# Side-chain swaps in a minibinder against the Mnd1 HTH domain-containing protein

Target, the Mnd1 HTH domain-containing protein: MANQVLHYPRLDTVLNVENLIKKAKEPVSKNEIDRRLSKKIMRPTLNLILNYLEESGKIAVLKEGIIWIYHEDISRALKAKLKKAL

Starting binder: MKLSDLSKEEAIEYLRKKIEEAIEAILSGDDNVEFDVDLGDVPKSKMLISLVEKIKEQLEEWKKKKTAKQTEKVINLILGFYAKYAEAILDQEQ

Nothing was measured experimentally; all structures and binding effects were computational predictions.

## Ala83Gly and Ala86Ile

The first variant put glycine in place of Ala83 and isoleucine in place of Ala86 in binder helix 3. Ala83 had rested against target His71, while Ala86 had no stable target contact.

The predicted effect was positive, making this the best design so far. Gly83 only grazed target His71 and Ile74, Ile86 found no partner, and binder Leu51 lost target Ile67, so the contacts did not explain the gain.

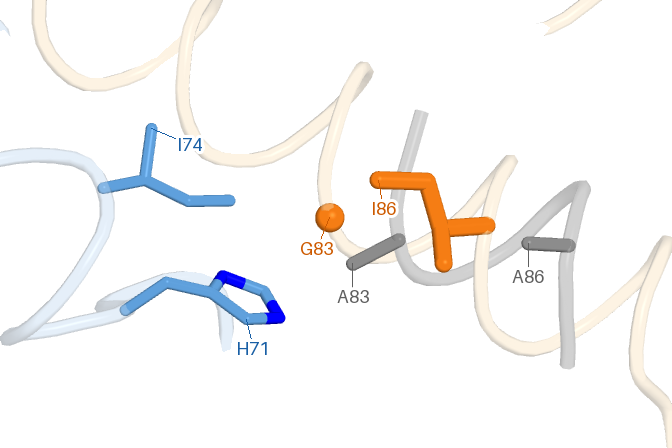
Ala83Gly and Ala86Ile with target His71 and Ile74, showing old side chains in gray, new ones in orange and target residues in blue. Here and below, any dashes link polar atoms that lie close in one sampled model; some don't hold up in repeat predictions, and the text doesn't count them.

## Leu51Ile

In binder helix 2, isoleucine went in place of Leu51, which lay against target Leu62. The swap was predicted to be deleterious and was dropped. Ile51 reached both Leu62 and Ile67 of the target, but its beta-branched shape may have suited the helix less well.

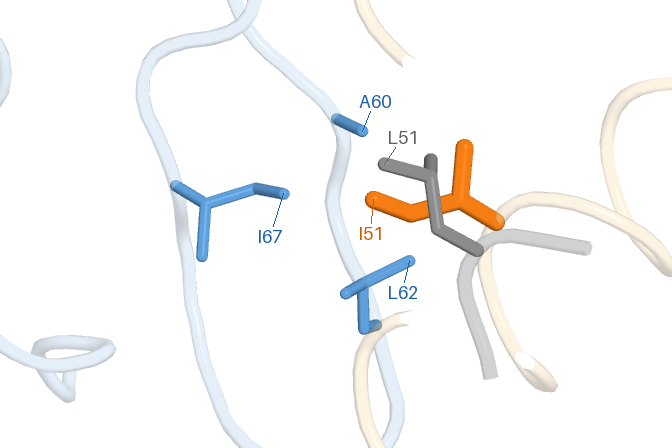
Leu51Ile with target Ala60, Leu62 and Ile67.

## Lys73Asn, Asn76Gln and Gly80Met

Binder helix 3 received asparagine in place of Lys73, glutamine in place of Asn76 and methionine in place of Gly80. The originals had, respectively, paired with target Glu55, touched target Gly57 and grazed target Ile69 and His71.

The predicted effect was strongly negative, and the variant was discarded. It could not be placed reliably on the target, leaving the cause unclear.

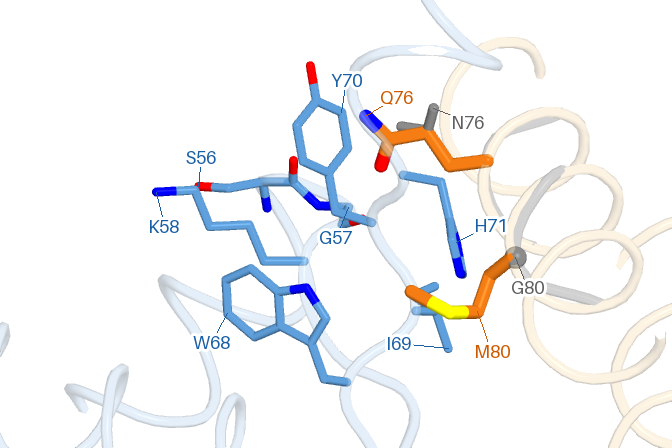
Asn76Gln and Gly80Met overlaid on the earlier pose, with target Gly57, Ile69 and His71.

## Leu77Phe

Next came phenylalanine in place of Leu77, a binder helix 3 residue that brushed target Ala60 and Ile69. This was predicted to be neutral, so leucine stayed. The ring lay against target Glu54 and Ile69, suggesting room for a larger hydrophobic group but little reward.

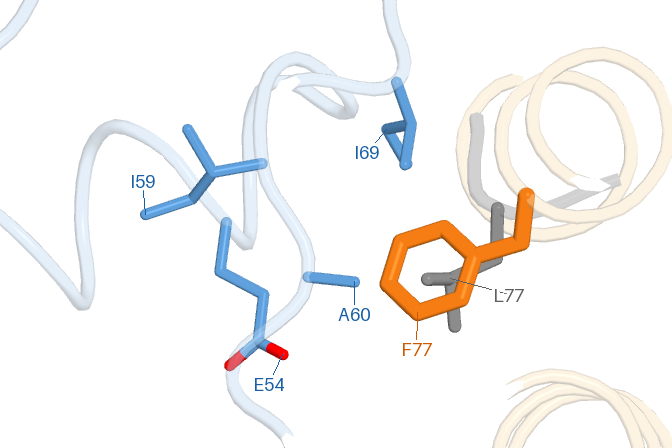
Leu77Phe with target Glu54, Ala60 and Ile69.

## Leu51Gly and Glu93Tyr

The binder received glycine in place of Leu51, which contacted target Leu62, and tyrosine in place of Glu93, a loop residue without a steady partner. The pair was predicted to be strongly deleterious and was dropped. Gly51 scarcely reached Leu62, and Tyr93 made no lasting contact. Lost hydrophobic packing was a plausible cause, though neither swap was isolated.

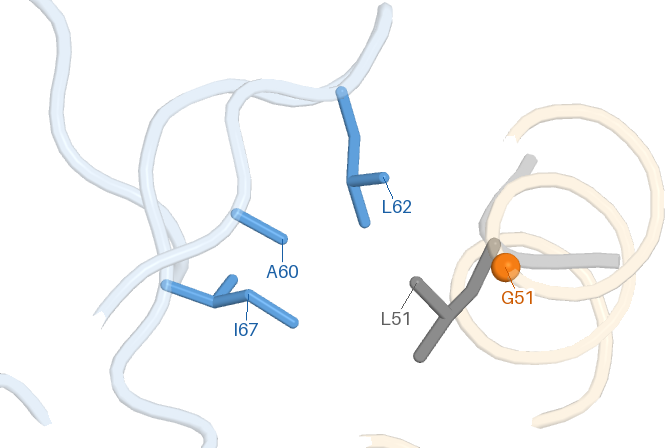
Leu51Gly with target Ala60, Leu62 and Ile67.

## Leu27Phe

In binder helix 1, phenylalanine went in place of Leu27, which sat against target Leu82. The predicted effect was negative, and leucine was retained. Phe27 kept that contact and added target Leu86, so lost packing was not the explanation; perhaps the rigid ring fitted awkwardly.

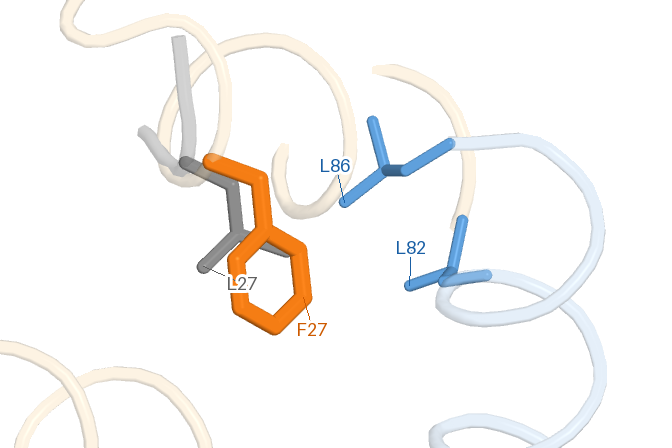
Leu27Phe with target Leu82 and Leu86.

## Tyr82Ser

This variant had serine in place of Tyr82, whose ring extended from binder helix 3 onto target Ile74. It was predicted to be deleterious and was set aside. Ser82 held no target contact, probably being too short to cover that hydrophobic side chain.

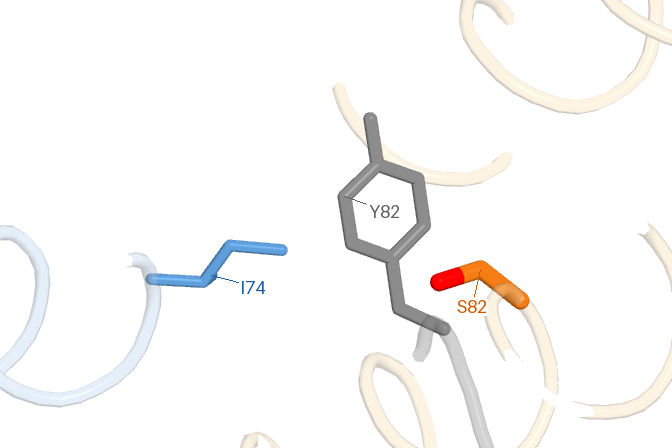
Tyr82Ser with target Ile74.

## Ser50Leu

Leucine was tried in place of Ser50 in binder helix 2, where serine touched target Leu62 and hydrogen-bonded to target Glu64. With a neutral predicted effect, it was not adopted. Leu50 leaned on Glu64 without the hydrogen bond, and binder Lys54 lost its salt bridge to target Glu54. New packing of binder Glu20 against target Lys81 and Leu82 may have compensated.

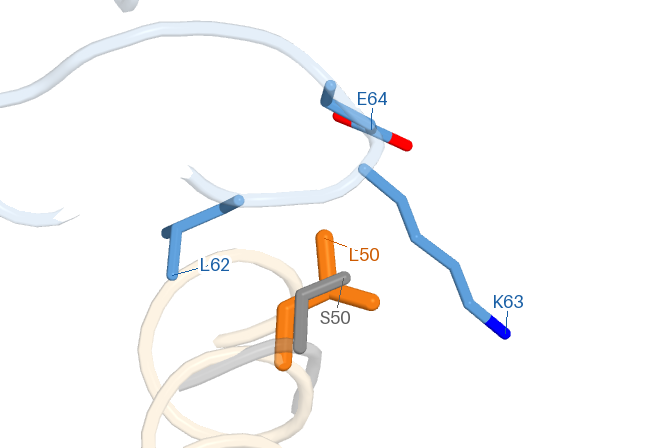
Ser50Leu with target Leu62, Lys63 and Glu64.

## Leu77Lys

Lysine went in place of binder Leu77, which lightly touched target Ala60 and Ile69. The predicted effect was strongly negative, so leucine remained. Lys77 lay against Ile69, suggesting a cost for burying charge on a nonpolar surface. Binder Lys54 also lost its salt bridge, but that had happened in the neutral Ser50Leu variant too.

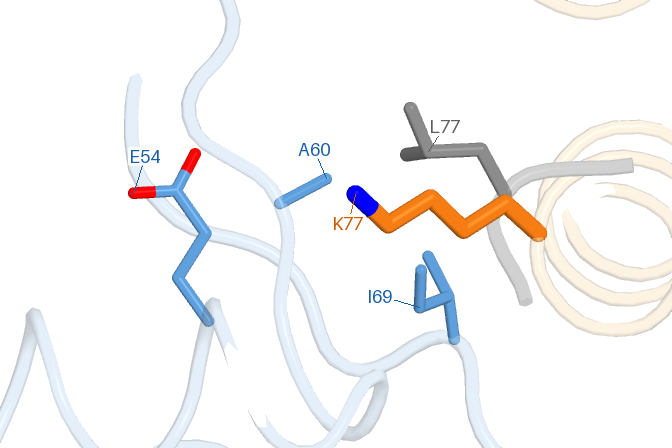
Leu77Lys with target Glu54, Ala60 and Ile69.

## Ser50Lys, Lys69Ile and Ile75Phe

The binder took lysine in place of Ser50 and, in helix 3, isoleucine in place of Lys69 and phenylalanine in place of Ile75. Ser50 had engaged target Leu62 and Glu64, Lys69 had paired with target Glu55, and Ile75 had grazed target Leu78.

Together they were predicted to be strongly deleterious, and none was kept. Lys50 formed a salt bridge with Glu64 but left Leu62, Ile69 lost Glu55, and Phe75 met target Lys79 and Leu82. Binder Lys54 again lost its salt bridge. The combined losses may have outweighed the gains.

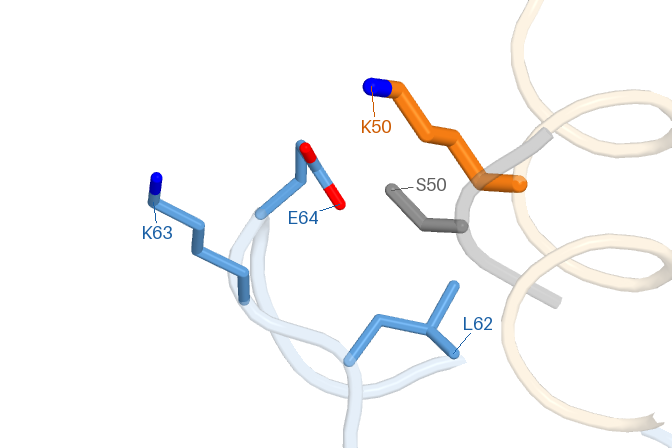
Ser50Lys with target Leu62, Lys63 and Glu64.

## Leu79Trp

Binder helix 3 received tryptophan in place of Leu79, which covered target Ile74 and Leu78. The prediction was neutral, and leucine stayed. Trp79 retained only Ile74, a loss possibly offset elsewhere, including by a salt bridge from binder Lys44 to target Glu26.

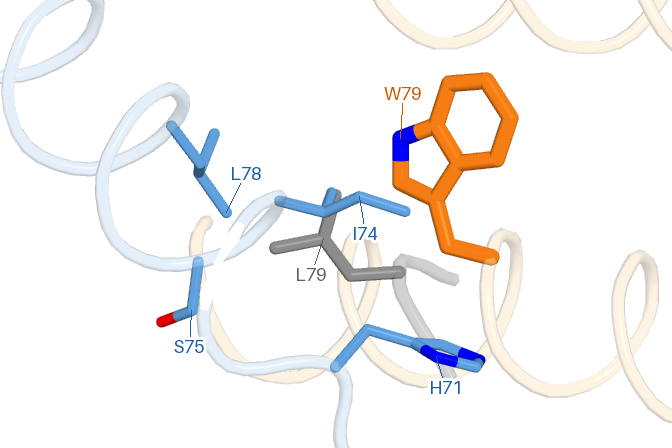
Leu79Trp with target Ile74, Ser75 and Leu78.

## Glu20Asp

Aspartate went in place of Glu20, which just reached target Lys81 from binder helix 1. This was predicted to be deleterious and was dropped. Asp20 had no stable target contact. Since the charge was unchanged, shorter reach or aspartate's lower helix propensity probably mattered.

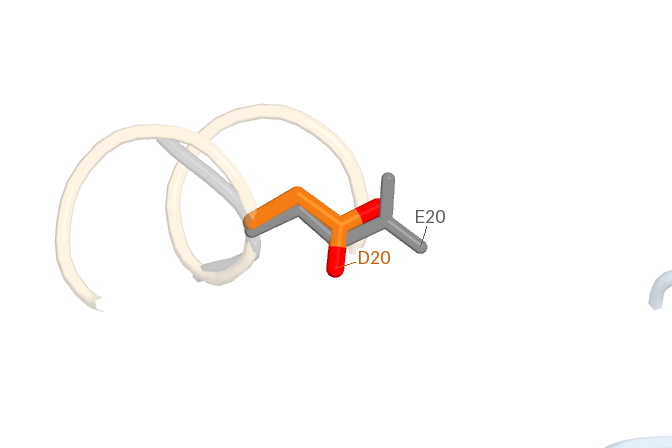
Glu20Asp with the old binder overlaid on the new pose and no target residue near enough to draw.

## Met47Phe, Lys69Glu and Gly83Ser

This binder variant combined phenylalanine in place of Met47 in helix 2, glutamate in place of Lys69 and serine in place of Gly83. Met47 had contacted target Ile67, Lys69 had paired with target Glu55, and Gly83 had skimmed target His71 and Ile74.

The net predicted effect was neutral, and the swaps were not kept. Phe47 spread across target Leu62, Glu64 and Ile67, and Ser83 hydrogen-bonded to His71, while Glu69 sat near the like-charged Glu55. Gains and repulsion may have cancelled.

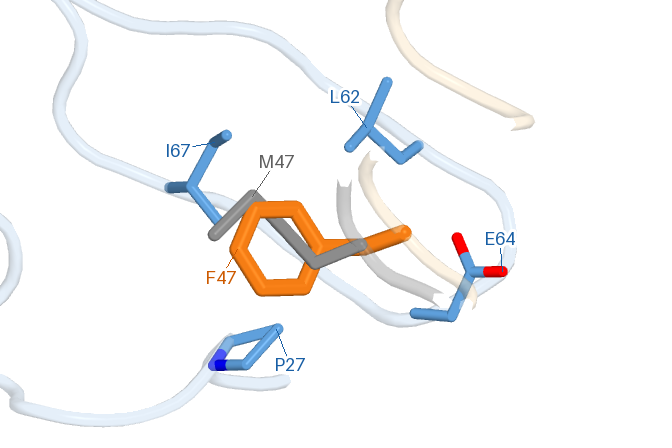
Met47Phe with target Leu62, Glu64 and Ile67.

## Lys84Asn

Asparagine went in place of Lys84, which hydrogen-bonded from binder helix 3 to the backbone of target Trp68. The swap was predicted to be beneficial and became part of the best design so far. Asn84 kept the bond, although binder Leu27 lost its packing on target Leu82. A short, neutral amide may have made that bond at a lower cost in flexibility and desolvation.

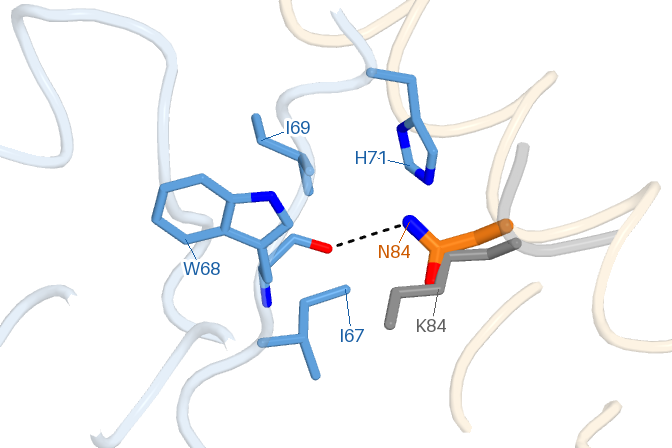
Lys84Asn with target Ile67, Trp68, Ile69 and His71.

## Leu51Lys

Lysine was tried in place of binder Leu51, the neighbor of target Leu62. Its predicted effect was strongly negative, and it was rejected. No dependable bound arrangement emerged, plausibly because this hydrophobic site could not accommodate a charge.

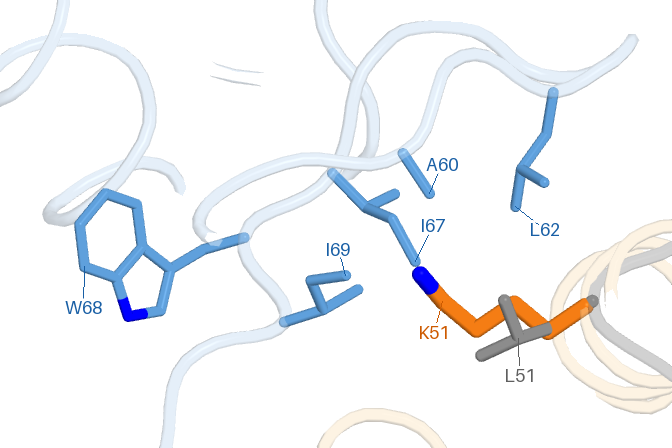
Leu51Lys overlaid on the earlier pose, with target Ala60, Leu62 and Ile67.

## Ile19Met, Glu20Tyr and Gly80Arg

The binder received methionine in place of Ile19 in helix 1, tyrosine in place of Glu20 and arginine in place of Gly80. Ile19 had brushed target Leu78, Glu20 by now touched Leu78 and paired with target Lys81, and Gly80 had grazed target Ile69 and His71.

The variant was predicted to be strongly deleterious and was discarded. The binder shifted, leaving Met19 and Tyr20 without steady contacts, while Arg80 met target Ile67, Ile69 and the Trp68 backbone. Bulk at position 80 may have pried helix 1 away, though no swap was tested alone.

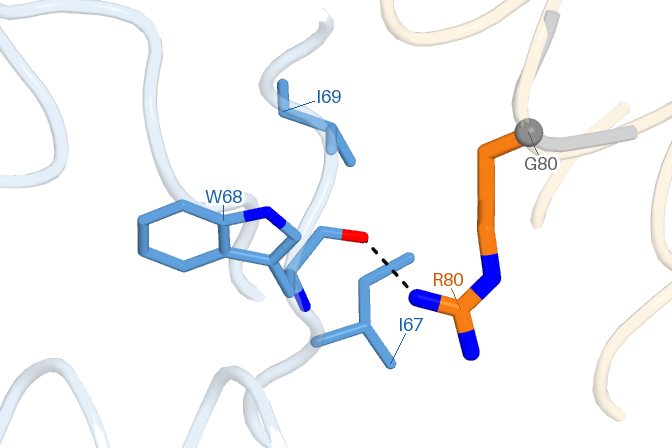
Gly80Arg with target Ile67, Trp68 and Ile69, the old binder overlaid on the new pose.

## Ile19Val, Ser28Lys and Val42Thr

Binder helix 1 took valine in place of Ile19 and lysine in place of Ser28, and a loop took threonine in place of Val42. Only Ile19 had a target contact, a faint one with Leu78.

The predicted effect was positive, and all three were carried forward. Val19 settled against target Leu78, Lys28 brushed target Leu86, and Thr42 had no partner. A snugger fit at position 19 may have helped, but the credit could not be divided.

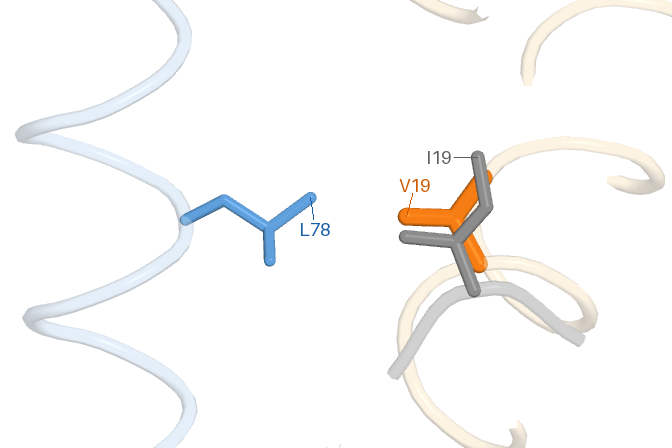
Ile19Val with target Leu78.

## Asp36Glu, Lys44Gly and Lys65Asn

The binder's loops received glutamate in place of Asp36, glycine in place of Lys44 and asparagine in place of Lys65. Lys44 alone had a steady contact, a hydrogen bond to the backbone of target Lys25. The set was predicted to be deleterious and was dropped. None of the new residues engaged the target, making that lost bond a possible cause.

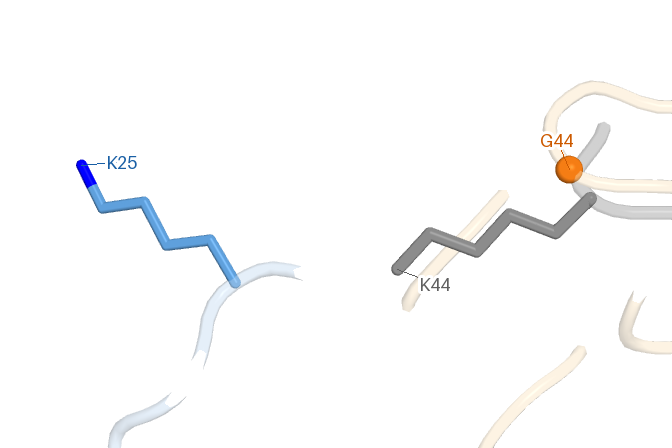
Lys44Gly with target Lys25.

## Leu27Val and Asn84Leu

Valine went in place of binder Leu27, which skimmed target Leu86, and leucine in place of binder Asn84, which bonded to the target's Trp68 backbone. The predicted effect was strongly negative, and neither was kept. Val27 rested on Leu86, while Leu84 met target Ile69 and His71. Leucine's side chain cannot hydrogen-bond, which probably hurt, though valine may have contributed.

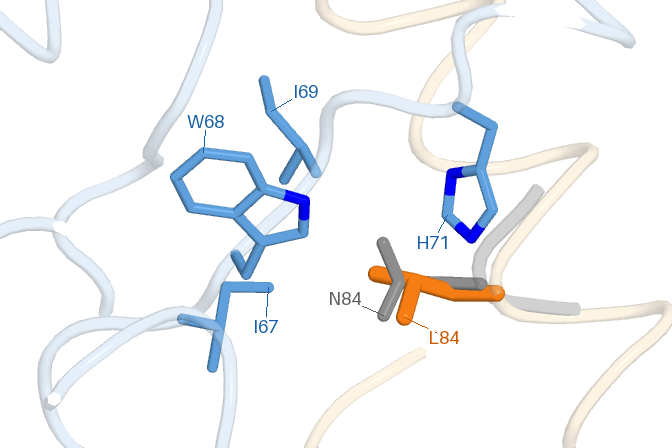
Asn84Leu with target Trp68, Ile69 and His71.

## The final design

The best design overall carried Ile19Val, Ser28Lys, Val42Thr, Ala83Gly, Lys84Asn and Ala86Ile. Their combined predicted effect relative to the start was strongly positive, and the interface was modelled with confidence.

Final binder: MKLSDLSKEEAIEYLRKKVEEAIEAILKGDDNVEFDVDLGDTPKSKMLISLVEKIKEQLEEWKKKKTAKQTEKVINLILGFYGNYIEAILDQEQ

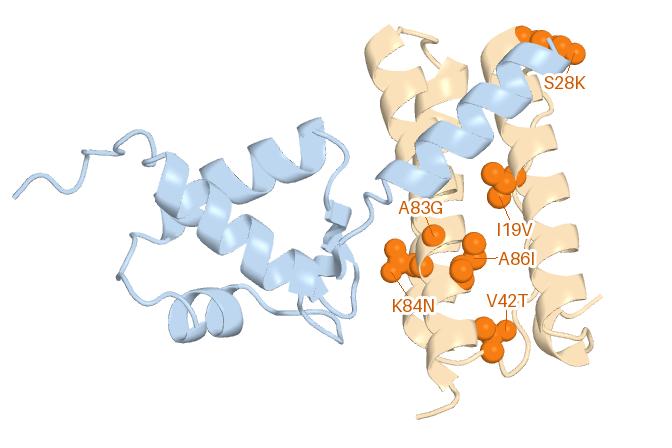
The final complex, with the target pale blue, the binder pale orange and changed side chains as orange spheres.

## What this target wants from a binder

The predictions favored hydrophobic cover on two target surfaces. On the strands, binder Met47 and Leu51 covered target Leu62, with Met47 also reaching Ile67, and every variant replacing Leu51 fared worse. Along the target helix bearing Ile74, Leu78 and Leu82, the binder supplied Val19, Ile23, Leu79 and Tyr82.

Around these surfaces, the favored design used polar side chains of suitable reach: binder Asn84 for the target's Trp68 backbone, Glu20 for target Lys81, Ser50 for target Glu64 and Lys44 for the target's Lys25 backbone. Binder Lys54 paired with target Glu54, and binder Lys69 and Lys73 with target Glu55.

The predictions disfavored lysine at binder positions 51 and 77, shorter side chains at 20 and 82, and phenylalanine at 27. Bulk at 80 and leucine at 84 also looked risky, though both appeared only alongside other swaps. Extra contacts alone were a poor guide to predicted benefit.